# Antibody replacements against a PqqD family protein

A glutamine on one helix of the target, a PqqD family protein from Streptomyces, lies where the first and third heavy loops of an antibody Fv meet. Nonpolar and charged side chains surround it. No antibody here has been made or tested, so structures and binding effects alike are predictions.

Target: MVLHSIRRTARRTGGERPPQKAVVEGLRAEPDLMAKVLPDGRLDLFSPRTGIRHRCGPLGTSMWIALQQNDWDPGRAAAELAPLWGGDEEGIRAELNGWVGEFLAAGLLTIRPH

Starting antibody: VH: QVQLQESGPGLVKPSETLSLTCTVSGFPIEFTILHWVRQAPGKGLEWLGVIFFPPLTNYNTPFTSRLTISVDTSKNQFSLKLSSVTAADTAVYYCARSRQGAFEHWGQGTLVTVSS VL: EIVLTQSPDFQSVTPKEKVTITCRASQSVGYYLHWYQQKPDQSPKLLIKHADTLHSGIPSRFSGSGSGTDFTLTINSLEAEDAATYYCQQHYKRPRTFGQGTKLEIK

Computed backbone of the complex, before any changes:
């Protein structure tokens, strides 16, 4: 999946207040997760605790960084990325939600009470 | 704790290239969103550009032909090059790290004077 | 580009007073507006992010409000160390832009 597909599916830009997290709800990276950006822009992720290994392409690298820098909140991450890519904030948010789902299913992210 | 420190020459001649380096400590730069911002003496703040991985750059429109932002991950540094400078480029230059769209961390700034 | 216009440009204030600074955007920026304090010869310091969220370590006398085009920074009981220049900044659209600044001085 590529960002240009996202840009074609929506025309409104965001700007609304991101939803506040629930008190006990929050996405976190797995503890002690090792992350490395490879020379070709791919992202290499390894959890020594679980043994899980995951590699994503350059798009996944940018999505991971944007999520990490925005407290794993897809709405805030999309708001930061949209002006950088000239893209549609709603489409970018939908893409980020999909990546969060993939990272959760792969065991790279977790939902923690606090 | 994340800390940023600018370095480079304080004096640059007109028509030459202004070159600055920002050293980041306390966090790997490949996982940060990094900016250059400047402030002419007695004036307000002006955003110059941003870089983050896999290297994507975005420059403020007046600077697109003169500005290059680059990164050296082995030194945890990123750099600014501004070509063909004039007196109008005299300013304090800051590097900054953004989170959630806000500039949460700033270097201490370095004055660059453009003078014959 | 989005122009941010602050009011006032300058204000001379007395300690313990309430101070209000406004920022008006030329088009809606939603809540994507931030406030900074800059003391003489120092780098800017983040005070408020996303219009109304107090940044970690900032005294509670500072607060922010507004959305869309009209934003306010309030200092509820001014302290002498609050003498500084204050800037708003938006990240809704590129380029990221700052207001022209509001200088507060102590009488």
């Amino acid at each position: 999946m590529v960002l240009h597909s996202i840009r074609r599916t929506a025309r409104r830009t965001g700007g609304e207040r991101p939803p506040q997290k629930a008190v006990v709800e929050g996405l976190r990276a797995e503890p002690d997760l090792m992350a490395k950006v490879l020379p070709d822009g791919r992202l290499d992720l390894f959890s020594p605790r679980t043994g899980i290994r995951h590699r994503c392409g350059p798009l996944g690298t940018s999505m991971w960084i944007a999520l990490q820098q925005n407290d794993w909140d897809p709405g805030r991450a999309a708001a930061e990325l949209a002006p950088l890519w000239g893209g549609d904030e709603e489409g970018i948010r939908a893409e980020l939600n999909g990546w969060v789902g993939e990272f959760l299913a792969a065991g790279l992210l977790t939902i923690r009470p606090h | 704790q994340v800390q940023l420190q600018e370095s480079g020459p304080g004096l640059v001649k007109p028509s030459e290239t202004l070159s600055l380096t920002c050293t980041v400590s306390g966090f790997p730069i490949e996982f940060t969103i990094l900016h250059w911002v400047r402030q002419a003496p007695g004036k307000g703040l002006e955003w110059l550009g941003v870089i983050f991985f896999p290297p994507l750059t975005n420059y403020n429109t007046p600077f697109t032909s003169r500005l290059t932002i680059s990164v050296d991950t082995s030194k945890n540094q990123f750099s600014l090059k501004l070509s063909s400078v004039t007196a109008a480029d005299t300013a304090v230059y800051y590097c900054a790290r953004s989170r959630q769209g806000a500039f949460e961390h700033w270097g201490q700034g370095t004055l660059v004077t453009v003078s014959s | 580009e989005i122009v941010l216009t602050q009011s006032p440009d300058f204000q001379s204030v007395t300690p313990k007073e309430k101070v209000t600074i406004t920022c008006r955007a030329s088009q809606s920026v939603g809540y994507y507006l931030h406030w900074y304090q800059q003391k003489p010869d120092q780098s800017p310091k983040l005070l408020i992010k996303h219009a109304d969220t107090l940044h970690s370590g900032i005294p509670s006398r500072f607060s922010g409000s507004g959305s869309g085009t009209d934003f306010t920074l309030t200092i509820n009981s001014l302290e002498a160390e609050d003498a500084a220049t204050y800037y708003c900044q938006q990240h809704y659209k590129r380029p990221r832009t700052f207001g022209q600044g509001t200088k507060l001085e102590i009488k």

Numbering is sequential along each chain, and antibody residues are marked heavy or light. Each round makes replacements in the incumbent, the best design so far, and is judged against it.

## Round 1: heavy I33N + light R94F

Would you expect heavy I33N + light R94F to loosen the antibody's hold?

Prediction: Yes, it loosens greatly. Heavy I33, in CDR-H1, rests against target E80, while light R94, in CDR-L3, grazes target P83 and L84. The variant cannot be placed reliably, so its contacts are unknown. Losing nonpolar surface at heavy 33 may contribute. The starting design remains the incumbent.

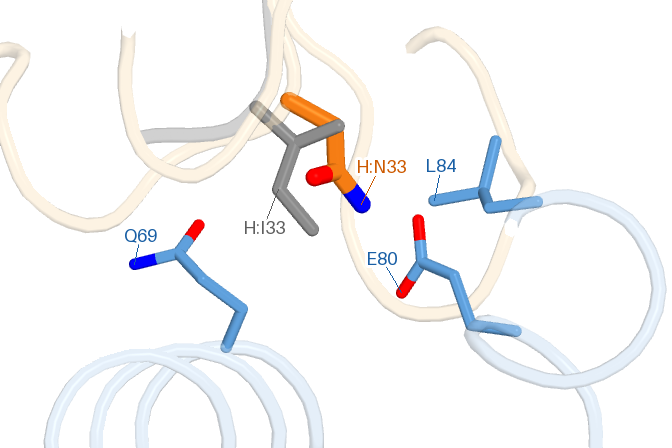
Heavy I33N overlaid on the earlier pose, with the old side chain gray, the new one orange and target Q69, E80 and L84 blue. Only one of the repeated predictions is pictured each time, with dashes for its possible hydrogen bonds; some don't hold up in repeat predictions, and the text doesn't count them.

## Round 2: heavy F52W + light R94Q

Does heavy F52W + light R94Q make a better or a worse binder?

Prediction: A worse binder. Heavy F52, in CDR-H2, lies against target S62, L81 and L84, whereas light R94 is peripheral. Tryptophan may be too bulky for this patch, though the new pose is uncertain and neither replacement is isolated. Both are dropped.

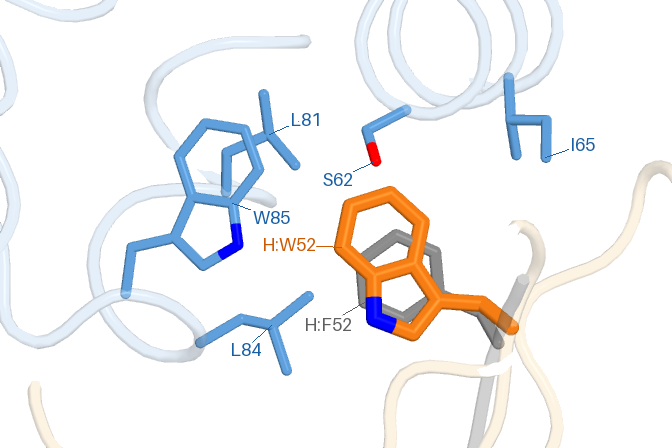
Heavy F52W beside target S62, I65, L81, L84 and W85.

## Round 3: heavy G101F

After heavy G101F, does the antibody bind more or less avidly?

Prediction: Far less avidly, it seems. Heavy G101, in CDR-H3, only brushes target E80. No dependable pose emerges; perhaps a ring finds no room, or the loop needs glycine's backbone freedom. Glycine stays.

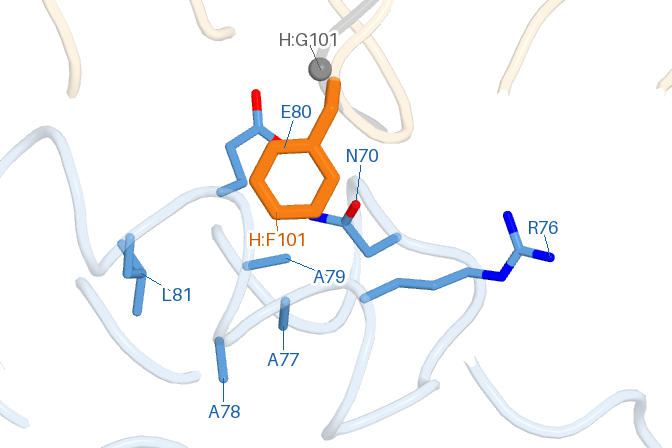
Heavy G101F overlaid on the earlier pose, near target N70, R76, A79 and E80.

## Round 4: heavy F31N

Put plainly, does heavy F31N help or harm binding?

Prediction: It harms binding badly. Heavy F31, in CDR-H1, nestles among target A35, V37, L43, W64 and I65, and its backbone hydrogen-bonds to target Q69. Small, polar asparagine probably cannot fill this greasy hollow, and the variant has no trustworthy pose. The incumbent stands.

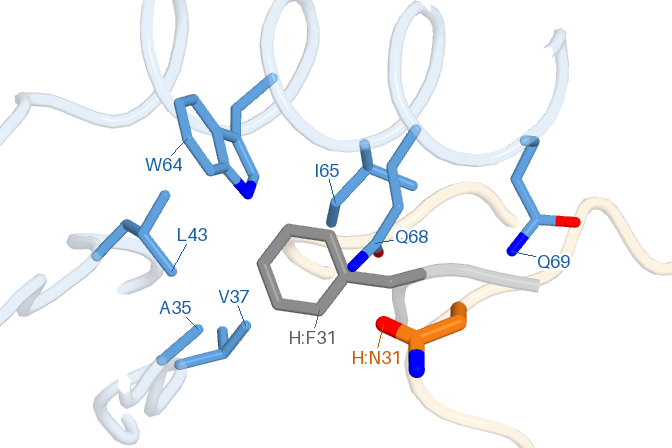
Heavy F31N among target A35, V37, L43, W64 and I65.

## Round 5: heavy P54R + heavy Q100K

Would you expect heavy P54R + heavy Q100K to weaken the grip?

Prediction: Yes, severely. Heavy P54, in CDR-H2, touches target G41, P58 and T61. Heavy Q100, in CDR-H3, hydrogen-bonds to target N70, D71 and R76. The new contacts are unresolved, but losing proline might reshape its loop, and lysine might repel target R76. Neither is kept.

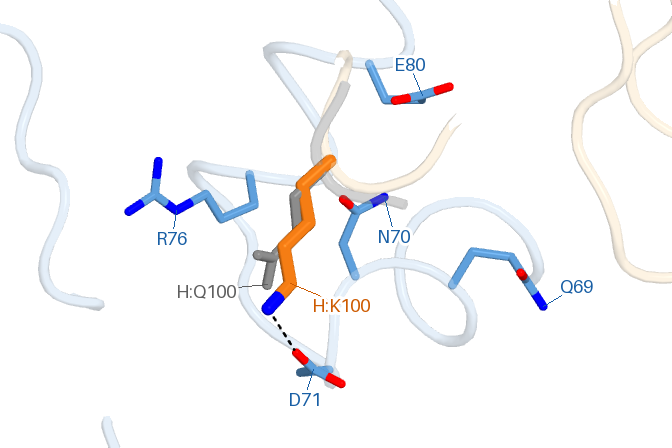
Heavy Q100K near target N70, D71 and R76.

## Round 6: heavy S98H + light Y31N

Is the binder better or worse with heavy S98H + light Y31N?

Prediction: Much worse. Heavy S98, in CDR-H3, hydrogen-bonds to target E80. Light Y31, in CDR-L1, leans on target R17 and pairs backbones with target G15. Histidine may crowd the serine's place, or the tyrosine ring may be missed; the uncertain pose cannot settle which. The incumbent stays.

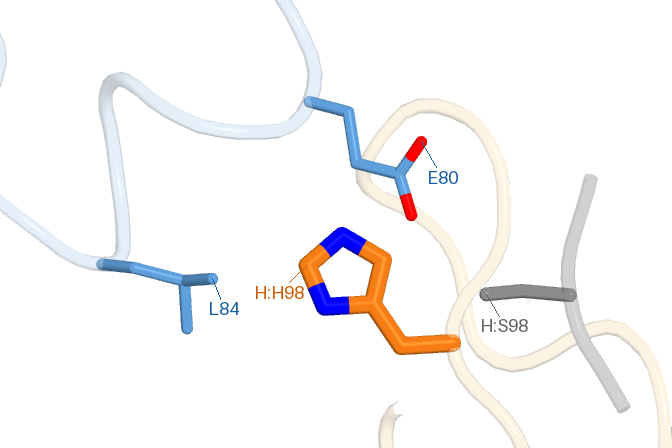
Heavy S98H with target E80 and L84.

## Round 7: heavy E30D + heavy T32I

After heavy E30D + heavy T32I, is binding more or less avid?

Prediction: Apparently much less avid. In CDR-H1, heavy E30 touches target V37 and heavy T32 skims target Q69. One replacement shortens an acid and the other removes a hydroxyl. These modest contacts do not explain so large a loss, and the variant, lacking a reliable pose, is set aside.

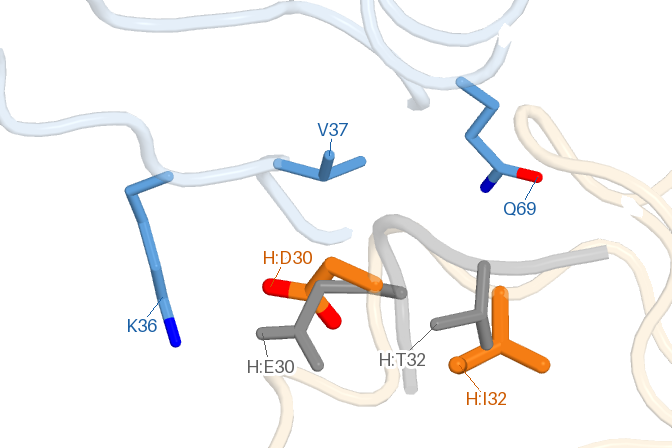
Heavy E30D + heavy T32I near target K36, V37 and Q69.

## Round 8: heavy F31Y + light D52E

Does heavy F31Y + light D52E help or harm binding?

Prediction: It harms binding greatly. Heavy F31 occupies the nonpolar hollow, and light D52, in CDR-L2, forms a salt bridge with target R17. No clear pose results. Burying a hydroxyl could be costly, consistent with heavy F31N, although the longer acid may share the blame. Both are discarded.

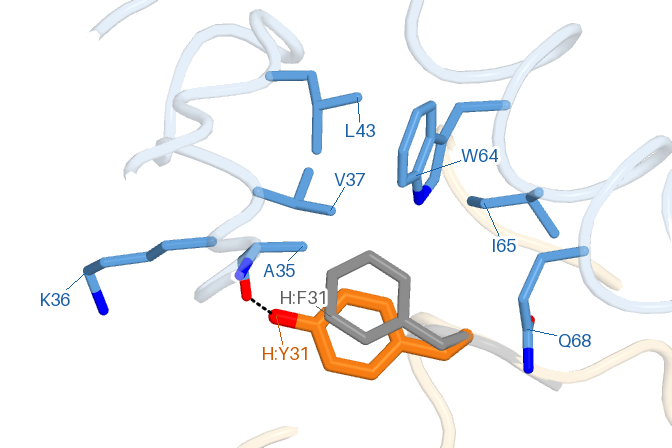
Heavy F31Y among target A35, V37, L43, W64 and I65.

## Round 9: heavy Q100Y + heavy G101S

Would you expect heavy Q100Y + heavy G101S to loosen the hold?

Prediction: Yes, by a wide margin. Both CDR-H3 residues grow, beside target N70, R76 and E80. Their new contacts cannot be assigned, but crowding would also fit heavy Q100K and heavy G101F. The incumbent continues.

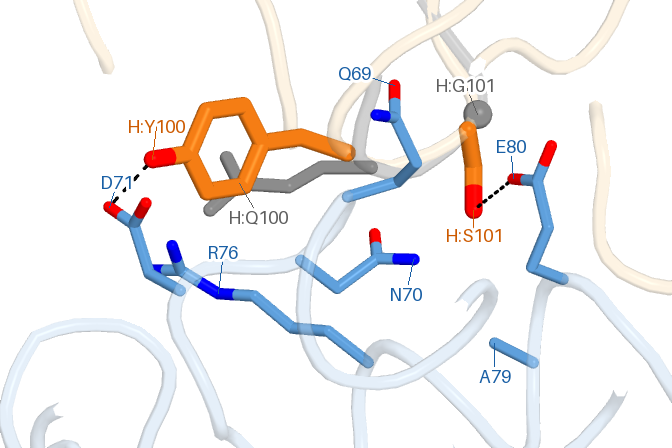
Heavy Q100Y + heavy G101S near target N70, D71, R76 and E80.

## Round 10: light Y32F

Would you judge that light Y32F makes a better or a worse binder?

Prediction: A far worse binder. Light Y32, in CDR-L1, contacts target G15, P18 and A79 and hydrogen-bonds to target E89. Only the hydroxyl is removed, yet the pose becomes unreliable, suggesting that this polar tip helps anchor the light chain. Tyrosine stays.

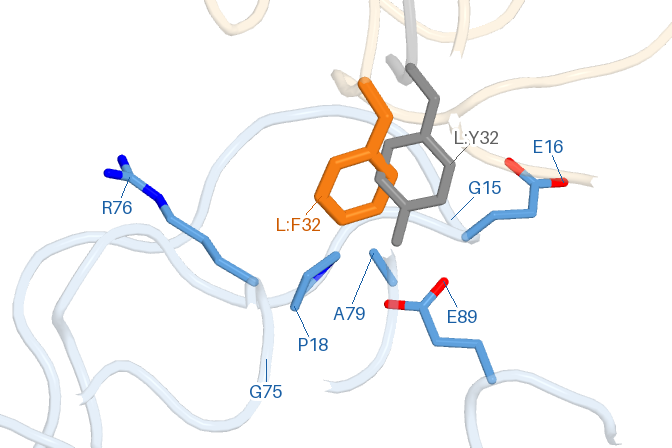
Light Y32F with target G15, P18, A79 and E89.

## Round 11: light D52Y + light Y92R

After light D52Y + light Y92R, does the antibody bind more or less avidly?

Prediction: More avidly, it seems. Light 52 gives up its salt bridge to target R17 and finds no lasting partner. In CDR-L3, light 92 trades contacts with target G14 and G15 for a salt bridge to target E89. That charge pairing plausibly helps, but neither replacement is tried alone.

Elsewhere, heavy N58 now touches target L84. Heavy Q100 leaves target R76 and pairs backbones with target Q69, while heavy R99 loses its bond to that backbone. This variant becomes the incumbent.

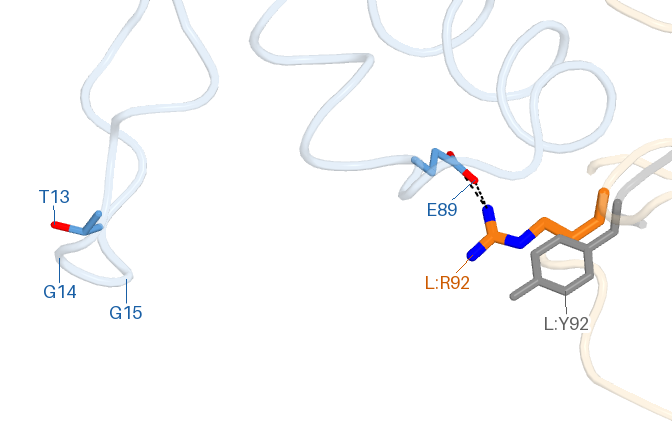
Light Y92R with target T13, G14, G15 and E89.

## Round 12: light H91D

In plain terms, does light H91D help or harm binding?

Prediction: It harms binding severely. Light H91, in CDR-L3, sits against target E80. Aspartate would put two negative charges together, so repulsion is a likely cause, though no firm pose shows it. Histidine is retained.

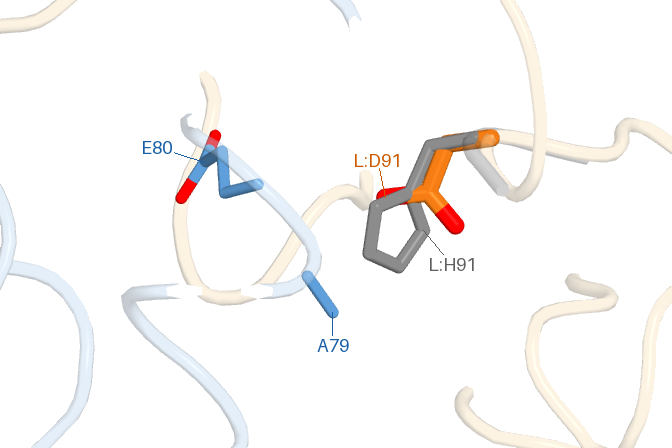
Light H91D overlaid on the earlier pose, beside target A79 and E80.

## Round 13: heavy F52N + heavy N58W

Would you expect heavy F52N + heavy N58W to slacken the hold?

Prediction: Yes, sharply. Heavy F52 covers target S62, L81 and L84. Heavy N58, also in CDR-H2, touches target L84 and hydrogen-bonds to its backbone. The variant's placement is doubtful, but it may sacrifice both the nonpolar cover and that bond. The incumbent is unchanged.

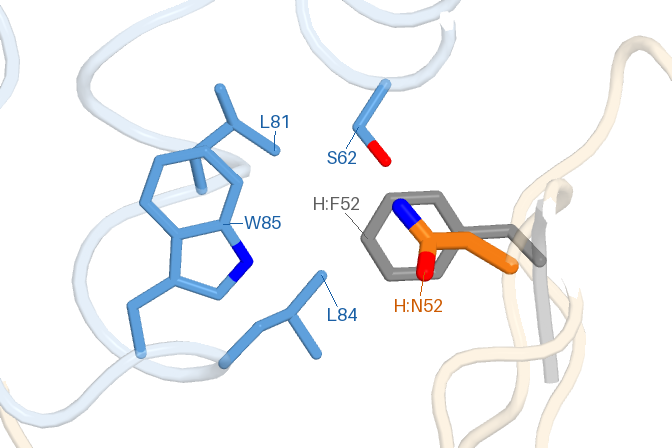
Heavy F52N beside target S62, L81, L84 and W85.

## Round 14: heavy Q100S

Does heavy Q100S turn this into a better or a worse binder?

Prediction: A far better binder. Serine keeps the backbone hydrogen bond with target Q69, while glutamine's contact with target N70 and bond to target D71 disappear. Lost contacts do not explain the gain. A smaller side chain may let CDR-H3 settle more easily, consistent with the lysine and tyrosine variants. Serine joins the incumbent.

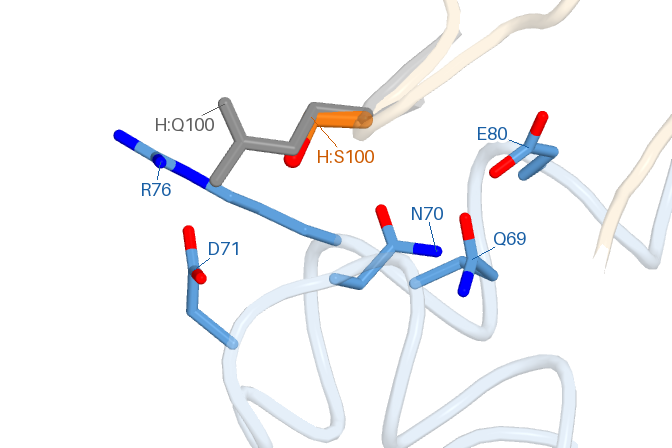
Heavy Q100S near target Q69, N70 and D71.

## Round 15: heavy I33F + light R94S

After heavy I33F + light R94S, is binding more or less avid?

Prediction: Apparently more avid. In the incumbent, heavy I33 touches target Q69; phenylalanine also reaches target A66, E80 and L84. Light 94 contacts target P83 before and after.

Heavy T32 gains a hydrogen bond to target Q69 and heavy F52 reaches target A66, while heavy V50 leaves target L84 and heavy P54 leaves target G41 and P58. The ring's broader packing may explain the gain, although the replacements are not separated. Both are carried forward.

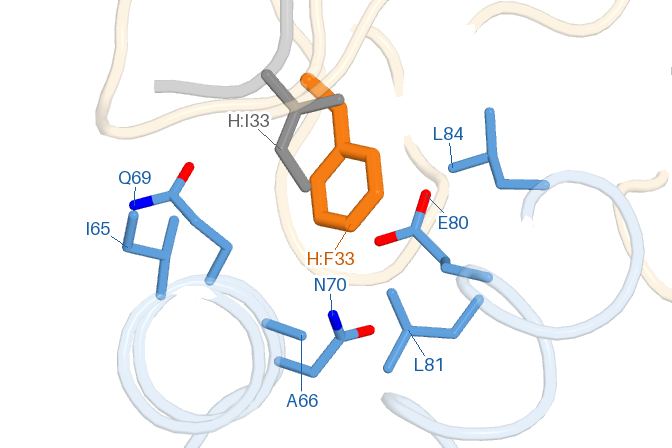
Heavy I33F among target A66, Q69, E80 and L84.

## What this target wants

The best design carries heavy I33F + heavy Q100S + light D52Y + light Y92R + light R94S. It is predicted to bind far better than the start, with a confidently modelled interface.

Final antibody: VH: QVQLQESGPGLVKPSETLSLTCTVSGFPIEFTFLHWVRQAPGKGLEWLGVIFFPPLTNYNTPFTSRLTISVDTSKNQFSLKLSSVTAADTAVYYCARSRSGAFEHWGQGTLVTVSS VL: EIVLTQSPDFQSVTPKEKVTITCRASQSVGYYLHWYQQKPDQSPKLLIKHAYTLHSGIPSRFSGSGSGTDFTLTINSLEAEDAATYYCQQHRKSPRTFGQGTKLEIK

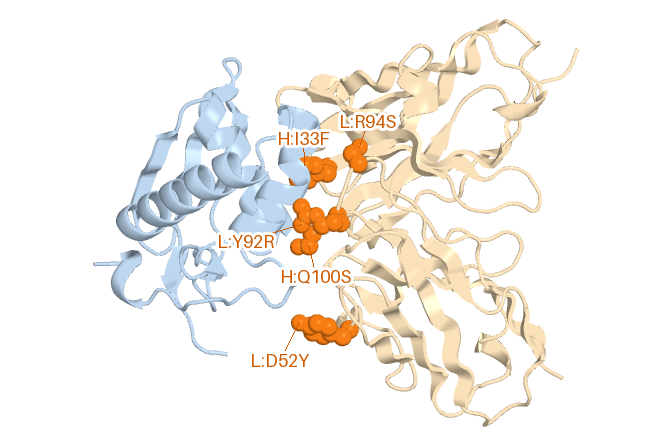
The final complex, with the target pale blue, the antibody pale orange and side chains that differ from the start as orange spheres.

The predictions favor an aromatic core: heavy F31 in the hollow around target V37, L43 and I65, with heavy F33, F52 and F53 covering the neighboring helical surface. Beside it, target Q69, the glutamine between the loops, hydrogen-bonds to heavy T32 and R97 and to the backbones of heavy F31 and S100. Small residues are favored here, namely glycine at heavy 101 and serine at heavy 100, which in the final model also bonds to target D71.

The favored design meets the target's acids with arginines: heavy R99 at target D71, light R96 at target E80 and light R92 at target E89. It also keeps the hydroxyl of light Y32, now bonded to the backbone of target G75.

Single replacements argue most directly against a small polar residue at heavy 31, bulk at heavy 101, an acid at light 91 and losing the hydroxyl at light 32. Paired replacements add more tentative warnings against asparagine at heavy 33, exchanging heavy F52 and enlarging heavy 100.